# Minibinder variants against ZapA

The target is the cell division protein ZapA from Thermotogota.

Target sequence: MKRPVVLKLGEREYKFITNEPQSIVDRVFNEIIQEFGILEKEVEKVGMDNVLVAMLVNMTTDFIKAQNELQRLKEKYNEVLKDHYKGRGRIAKD

Starting binder sequence: MTILEIFLEAEEAIKGASKEEAKAIFDEYEALYEEILDEELDGPETEKAEIELTQLLQGMARAYRAYKKKQQ

Folding the sequences together gives this model.
Amino acid sequence: MKRPVVLKLGEREYKFITNEPQSIVDRVFNEIIQEFGILEKEVEKVGMDNVLVAMLVNMTTDFIKAQNELQRLKEKYNEVLKDHYKGRGRIAKD
Amino acid sequence: MTILEIFLEAEEAIKGASKEEAKAIFDEYEALYEEILDEELDGPETEKAEIELTQLLQGMARAYRAYKKKQQ
Repeated sequence: MKRPVVLKLGEREYKFITNEPQSIVDRVFNEIIQEFGILEKEVEKVGMDNVLVAMLVNMTTDFIKAQNELQRLKEKYNEVLKDHYKGRGRIAKD
Repeated sequence: MTILEIFLEAEEAIKGASKEEAKAIFDEYEALYEEILDEELDGPETEKAEIELTQLLQGMARAYRAYKKKQQ
């Protein structure tokens, strides 16, 4: 079900329409607010646009690294499963 | 060495340091950050300055986050 939600960063509010569960929205907004808090005091000197772009690049970088690590763990898990079944199959030789 | 690379090294150094060492490293790089930021804000708005500003903000945010995690 689509509904409006609001992200507040400092004095600015950004409205979105979403169908995501509220638990997901809460987690997303909390992450964004935490990251914004790191550079919030710099907004007056460098502008909101530069702050938002810097945090976007950092958060996207972290997302890509997390995806790569997940893929690596999936591959490692599959190798462990293959070794486990090989061991079972070879016990019955001759 | 780029401004981003400098602060990425700061991030890594903080992650590998003790709590006390991380504070010393962070204080040093925070001072460097403020110096570079002031220079770039006082200087002409060139393409190079814009790129370096983005690198500075990105890198400093990463170093700060690593420092805060170390202090928890």

All complexes here are computer models, and every binding outcome is predicted from them rather than measured.

## 1. L37E/A61R

Binder L37, on helix 2, grazes target E42, K45 and V46, while binder A61, on helix 3, rests against target L39. Does L37E/A61R hurt or help predicted binding?

It hurts badly, and no reliable pose emerges. Glutamate may repel target E42, or arginine may not fit against L39, but the two effects cannot be separated.

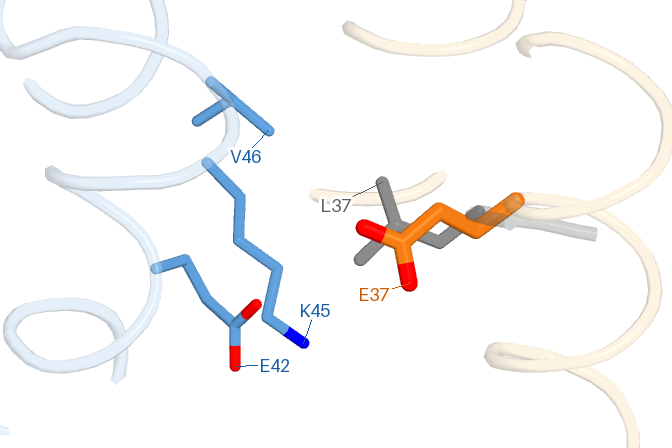
L37E is overlaid on the earlier pose near target E42, K45 and V46, with the old side chain gray, the new one orange and target residues blue. Each close-up shows one of several predicted models, with close polar atoms joined by dashes; the text follows the consensus of the predictions, so the two can differ.

## 2. L37V/L41F

Binder L37 only brushes the target, and L41, a turn further along helix 2, lies against target K45. Where does L37V/L41F land relative to the current lead, still the starting design?

It is predicted far below, with no dependable placement. Valine is shorter and less suited to a helix, and phenylalanine is bulkier, so either could spoil the fit.

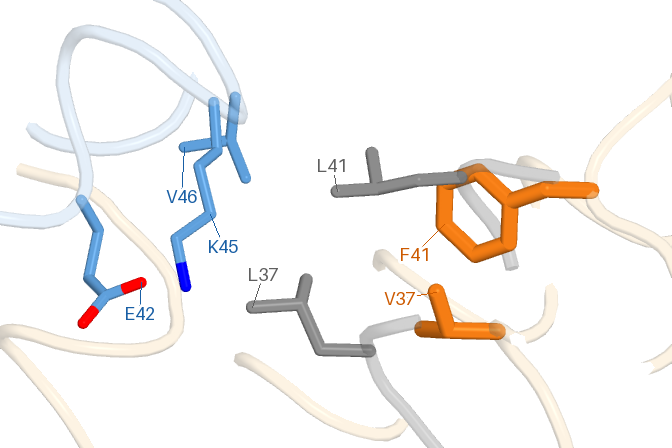
L37V/L41F is superimposed on the earlier pose beside target E42, K45 and V46.

## 3. E34W

Binder E34, on helix 2, forms a salt bridge with target K45 but sits near the like-charged target E42. Is it true that E34W is predicted to bind less tightly than the current lead?

True, far less tightly, and the pose becomes uncertain. Tryptophan cannot form the salt bridge, though the greater problem may be a large ring beside two charged residues.

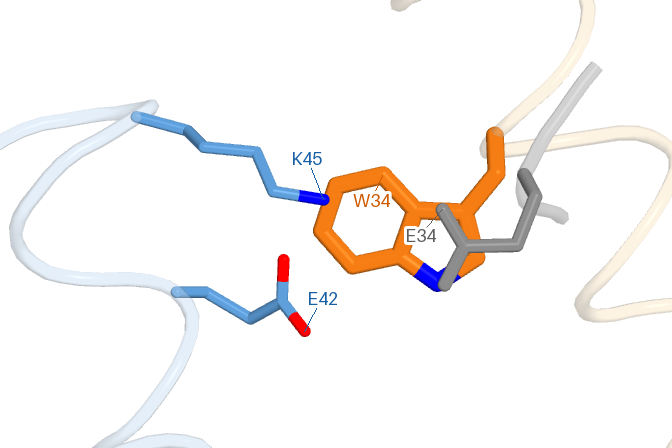
E34W is laid onto the earlier pose next to target E42 and K45.

## 4. Q58E

Binder Q58, on helix 3, lies against target N58 and makes hydrogen bonds to it, including through the backbone. Would Q58E help or hurt the modelled interaction?

It would hurt greatly, leaving no convincing complex. The shape hardly changes, so the likely cause is the new negative charge or the loss of the amide's hydrogen-bond donor.

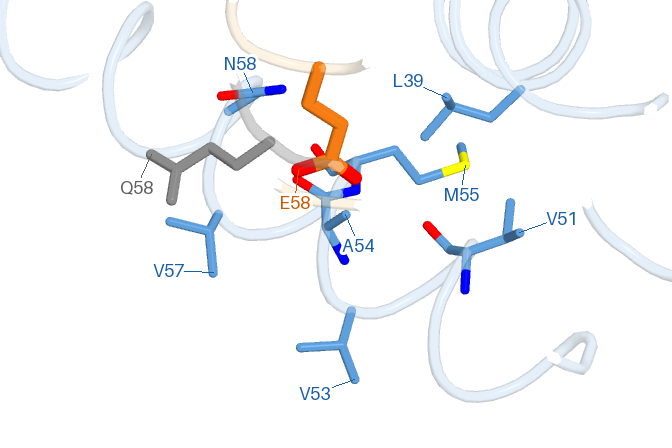
Q58E is overlaid on the earlier pose among target residues including L39, A54, V57 and N58.

## 5. L41E

Binder L41 leans on target K45. How would L41E change predicted engagement with the target?

It weakens engagement sharply, and the binder finds no clear position. Although glutamate could pair with lysine, this site probably needs nonpolar contact with the lysine's hydrocarbon stem.

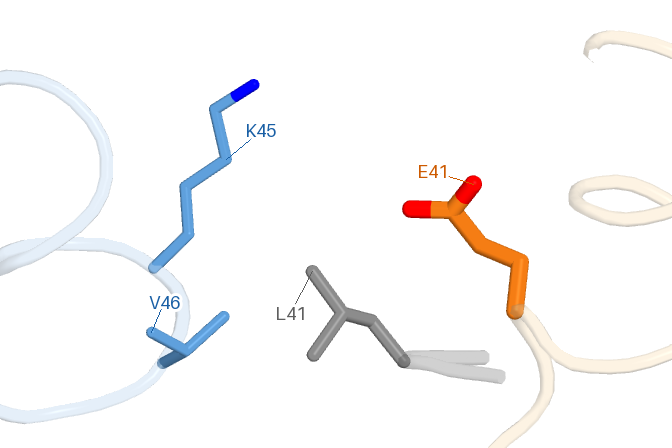
L41E is placed on the earlier pose beside target K45 and V46.

## 6. A61S/R65S

Binder A61 touches target L39, and binder R65 forms salt bridges with target E35 and D62. Does A61S/R65S hurt or help computed binding?

It hurts severely, with no trustworthy pose. Serine cannot replace those salt bridges, and at position 61 it puts a polar group against leucine, so either edit may be responsible.

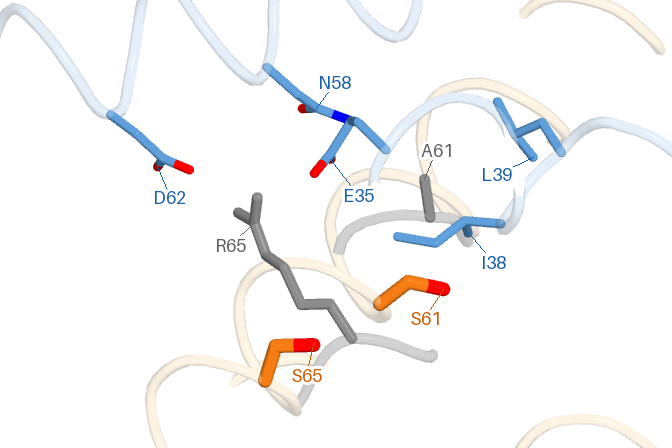
A61S/R65S is superimposed on the earlier pose near target E35, I38, L39 and D62.

## 7. Y64K

Binder Y64, late in helix 3, rests on target I38. Where does Y64K land relative to the current lead?

It lands above it in the predictions and becomes the current lead. K64 keeps the contact with target I38, while binder L53 loses its contact with target V46. Lysine may suit the acidic residues in this region, but the contacts do not clearly explain the gain.

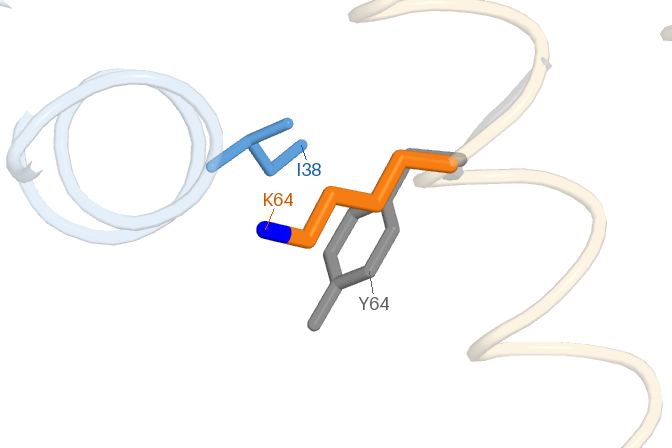
Y64K is shown beside target I38.

## 8. Q58F/K64Y

Binder Q58 hydrogen-bonds to target N58, and binder K64 touches target I38. Is it true that Q58F/K64Y is expected to bind less tightly than the current lead?

True, by a wide margin, and no reliable pose remains. Because K64Y restores the starting residue, this variant is the starting design with Q58F alone, which points to phenylalanine. Its side chain cannot hydrogen-bond to target N58, and its ring may fit poorly.

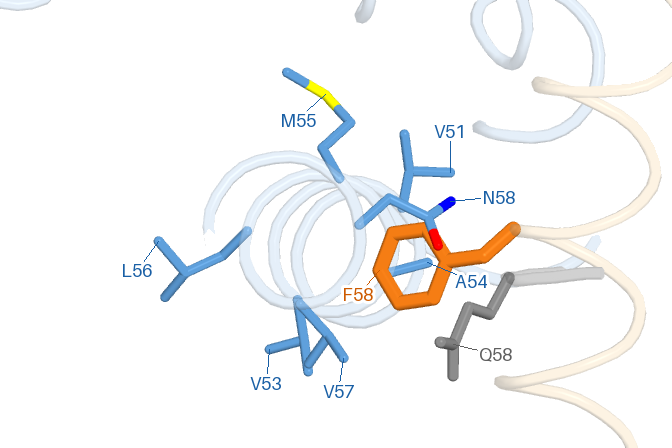
Q58F is laid onto the earlier pose near target residues including A54, V57 and N58.

## 9. E40I/E50Q

Neither binder E40, on helix 2, nor binder E50, on helix 3, touches the target consistently. Would E40I/E50Q help or hurt the predicted interaction?

It would help, and both edits join Y64K in the current lead. Binder Q50 hydrogen-bonds to target N50, while I40 makes no lasting contact. Binder L53 regains target V46, and binder Q58 settles against target A54 and V57, keeping only its backbone hydrogen bond to N58. The new bond makes E50Q the likelier contributor, though neither edit is tested alone.

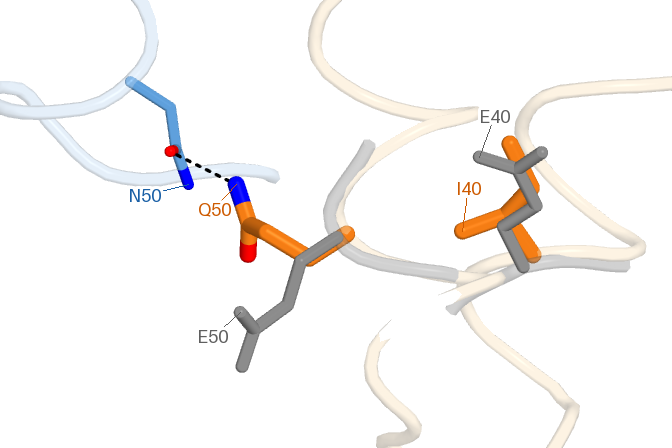
E40I/E50Q is shown with target N50.

## 10. L53V/R62I

Binder L53 contacts target V46. Binder R62 touches target N58 and forms a salt bridge with D62, close to the target's positive K65. How would L53V/R62I change modelled engagement?

It weakens engagement greatly. V53 still reaches target V46 and I62 still touches N58, but the salt bridge disappears. Binder L41 leaves target K45, binder L37 meets V46, and binder L57 meets E42 and A54. The lost charge pair or the shifted packing could explain the drop.

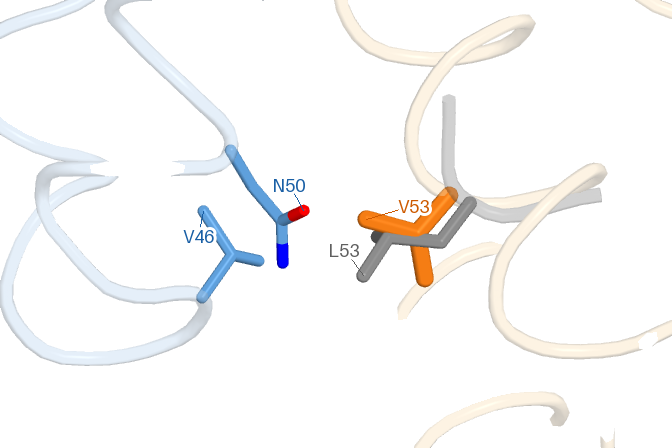
L53V is shown near target V46 and N50.

## 11. E34Q/Q58W

Binder E34 pairs with target K45, while binder Q58 lies against target A54, V57 and N58. Does E34Q/Q58W hurt or help predicted binding?

It hurts. Q34 only skims target E42 and K45, and binder D38 takes over the salt bridge. W58 touches target V57 and hydrogen-bonds to N58, but no longer packs against A54 or N58. Binder R62 and K64 gain hydrogen bonds to target N58 and the I38 backbone, respectively. Poorer packing at position 58 may outweigh these gains, though E34Q could contribute.

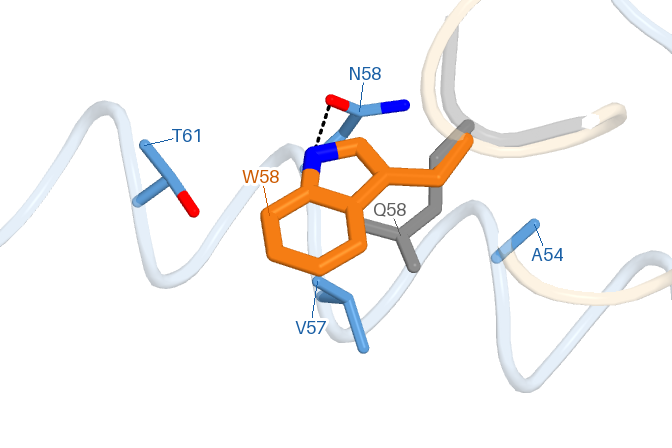
Q58W is shown with target A54, V57, N58 and T61.

## 12. K48E

Binder K48, on helix 3, has no persistent contact with the target. Where does K48E land relative to the current lead?

It is predicted to be about on par and is not kept. E48 also stays out of the interface, which probably explains why reversing the charge matters so little.

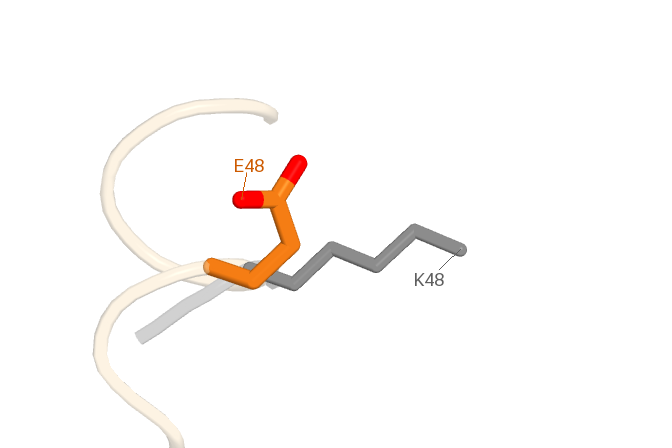
K48E is shown with no target residue near enough to draw.

## 13. Y33M/L37K

Binder Y33, on helix 2, presses against target E42 and hydrogen-bonds to it, while binder L37 grazes the same area. Is it true that Y33M/L37K is predicted to bind less tightly than the current lead?

True. M33 loses steady contact, although K37 forms a salt bridge with target E42. Binder L57 and M60 also reach E42, and binder R62 hydrogen-bonds to the backbone of target N58. An exposed salt bridge may be a poor substitute for tyrosine's combined packing and hydrogen bond.

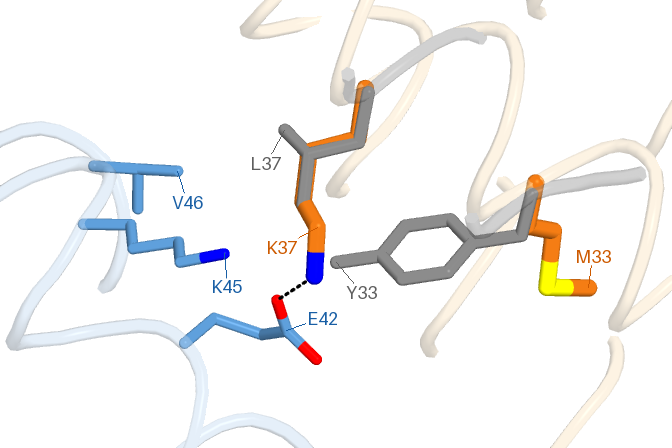
Y33M/L37K is shown beside target E42, K45 and V46.

## 14. Q50L/L57F

Binder Q50 hydrogen-bonds to target N50, and binder L57 nestles among target L39, V46 and N50. Would Q50L/L57F help or hurt the computed interaction?

It would hurt a great deal, leaving the pose unresolved. Leucine cannot make the hydrogen bond, and phenylalanine may crowd the middle of the interface; either could be the cause.

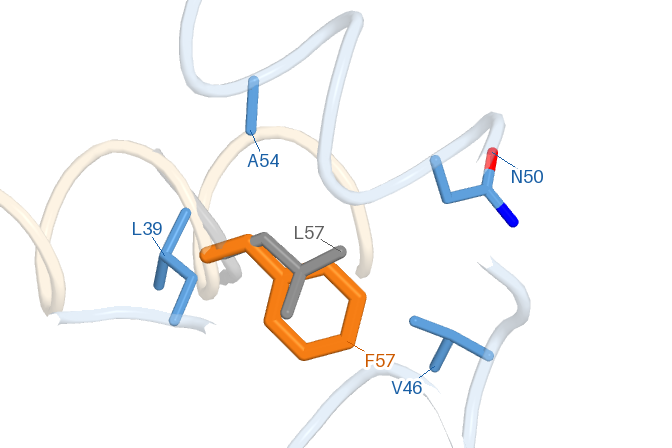
L57F is shown among target L39, V46, N50 and A54.

## 15. M60F

Binder M60, on helix 3, makes no consistent target contact in the current lead. How would M60F change predicted engagement?

It strengthens engagement and is carried forward. F60 only brushes target L39. Binder D38 gains a salt bridge with target K45 and binder K64 a hydrogen bond to the I38 backbone, while binder Q58 loses contact with target A54 and V57. The ring may act indirectly, by adjusting how the helices sit.

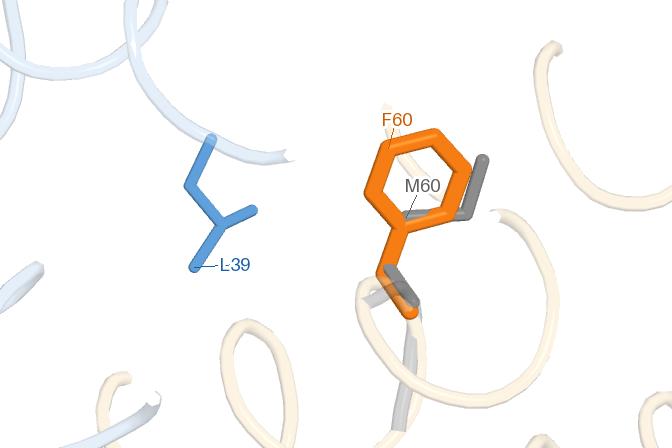
M60F is shown near target L39.

## 16. T54L/Q58T

Binder T54, on helix 3, has no steady partner on the target, and binder Q58 has a backbone hydrogen bond with target N58. Does T54L/Q58T hurt or help predicted binding?

It helps, and both edits are kept. L54 lies against target N50 and V53, while T58 retains the backbone bond and fits against target A54, V57 and N58. Together they probably cover this largely nonpolar patch better, though their separate shares are unknown.

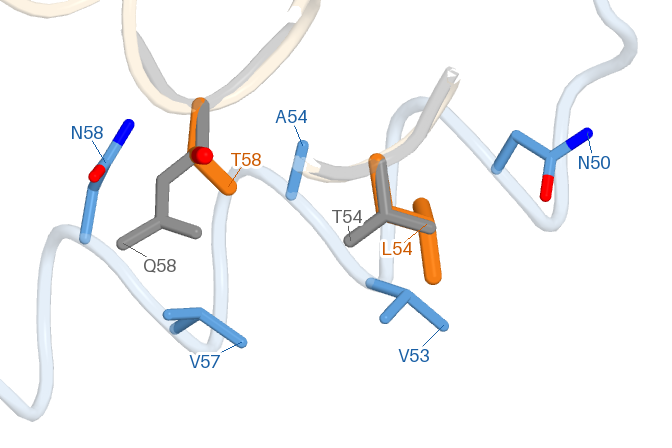
T54L/Q58T is shown with target N50, V53, A54, V57 and N58.

## What the predictions favor

The best design overall carries E40I/E50Q/T54L/Q58T/M60F/Y64K. Its predicted binding is far better than the starting design's, and its interface is modelled with confidence.

Final binder sequence: MTILEIFLEAEEAIKGASKEEAKAIFDEYEALYEEILDEILDGPETEKAQIELLQLLTGFARAKRAYKKKQQ

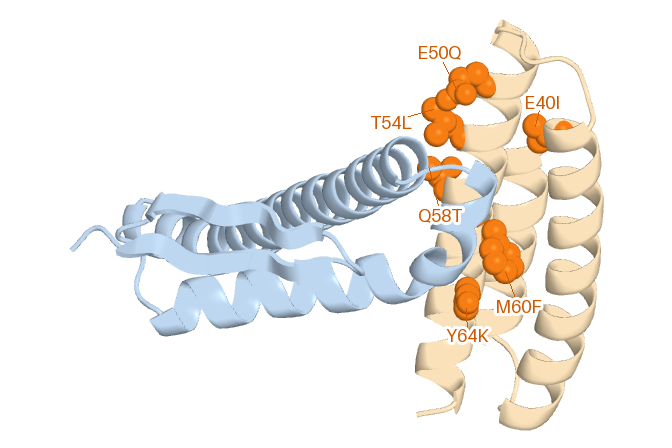
The whole final complex shows the target in pale blue and the binder in pale orange, with side chains that differ from the start as orange spheres.

The predictions favor a binder whose helix 3 lays nonpolar side chains along ZapA's helical surface. Leucines at 53, 54 and 57 cover target V46, N50 and V53, a compact threonine at 58 meets target A54, V57 and N58, and alanine at 61 sits against target L39, with phenylalanine at 60 nearby.

Polar partners surround this strip. Binder Q50 hydrogen-bonds to target N50, binder K64 holds target I38, and arginines at 62 and 65 pair with target D62, the latter also with E35. On helix 2, Y33 engages target E42, while D38 and L41 give target K45 an opposite charge and a nonpolar contact.

The predictions argue against glutamate at binder positions 41 and 58, tryptophan at 34 and phenylalanine at 58. Less certainly, since the evidence comes from paired edits, they also disfavor tryptophan at 58, larger side chains at 57 or 61, and giving up the binder's Y33, L37 or either interface arginine.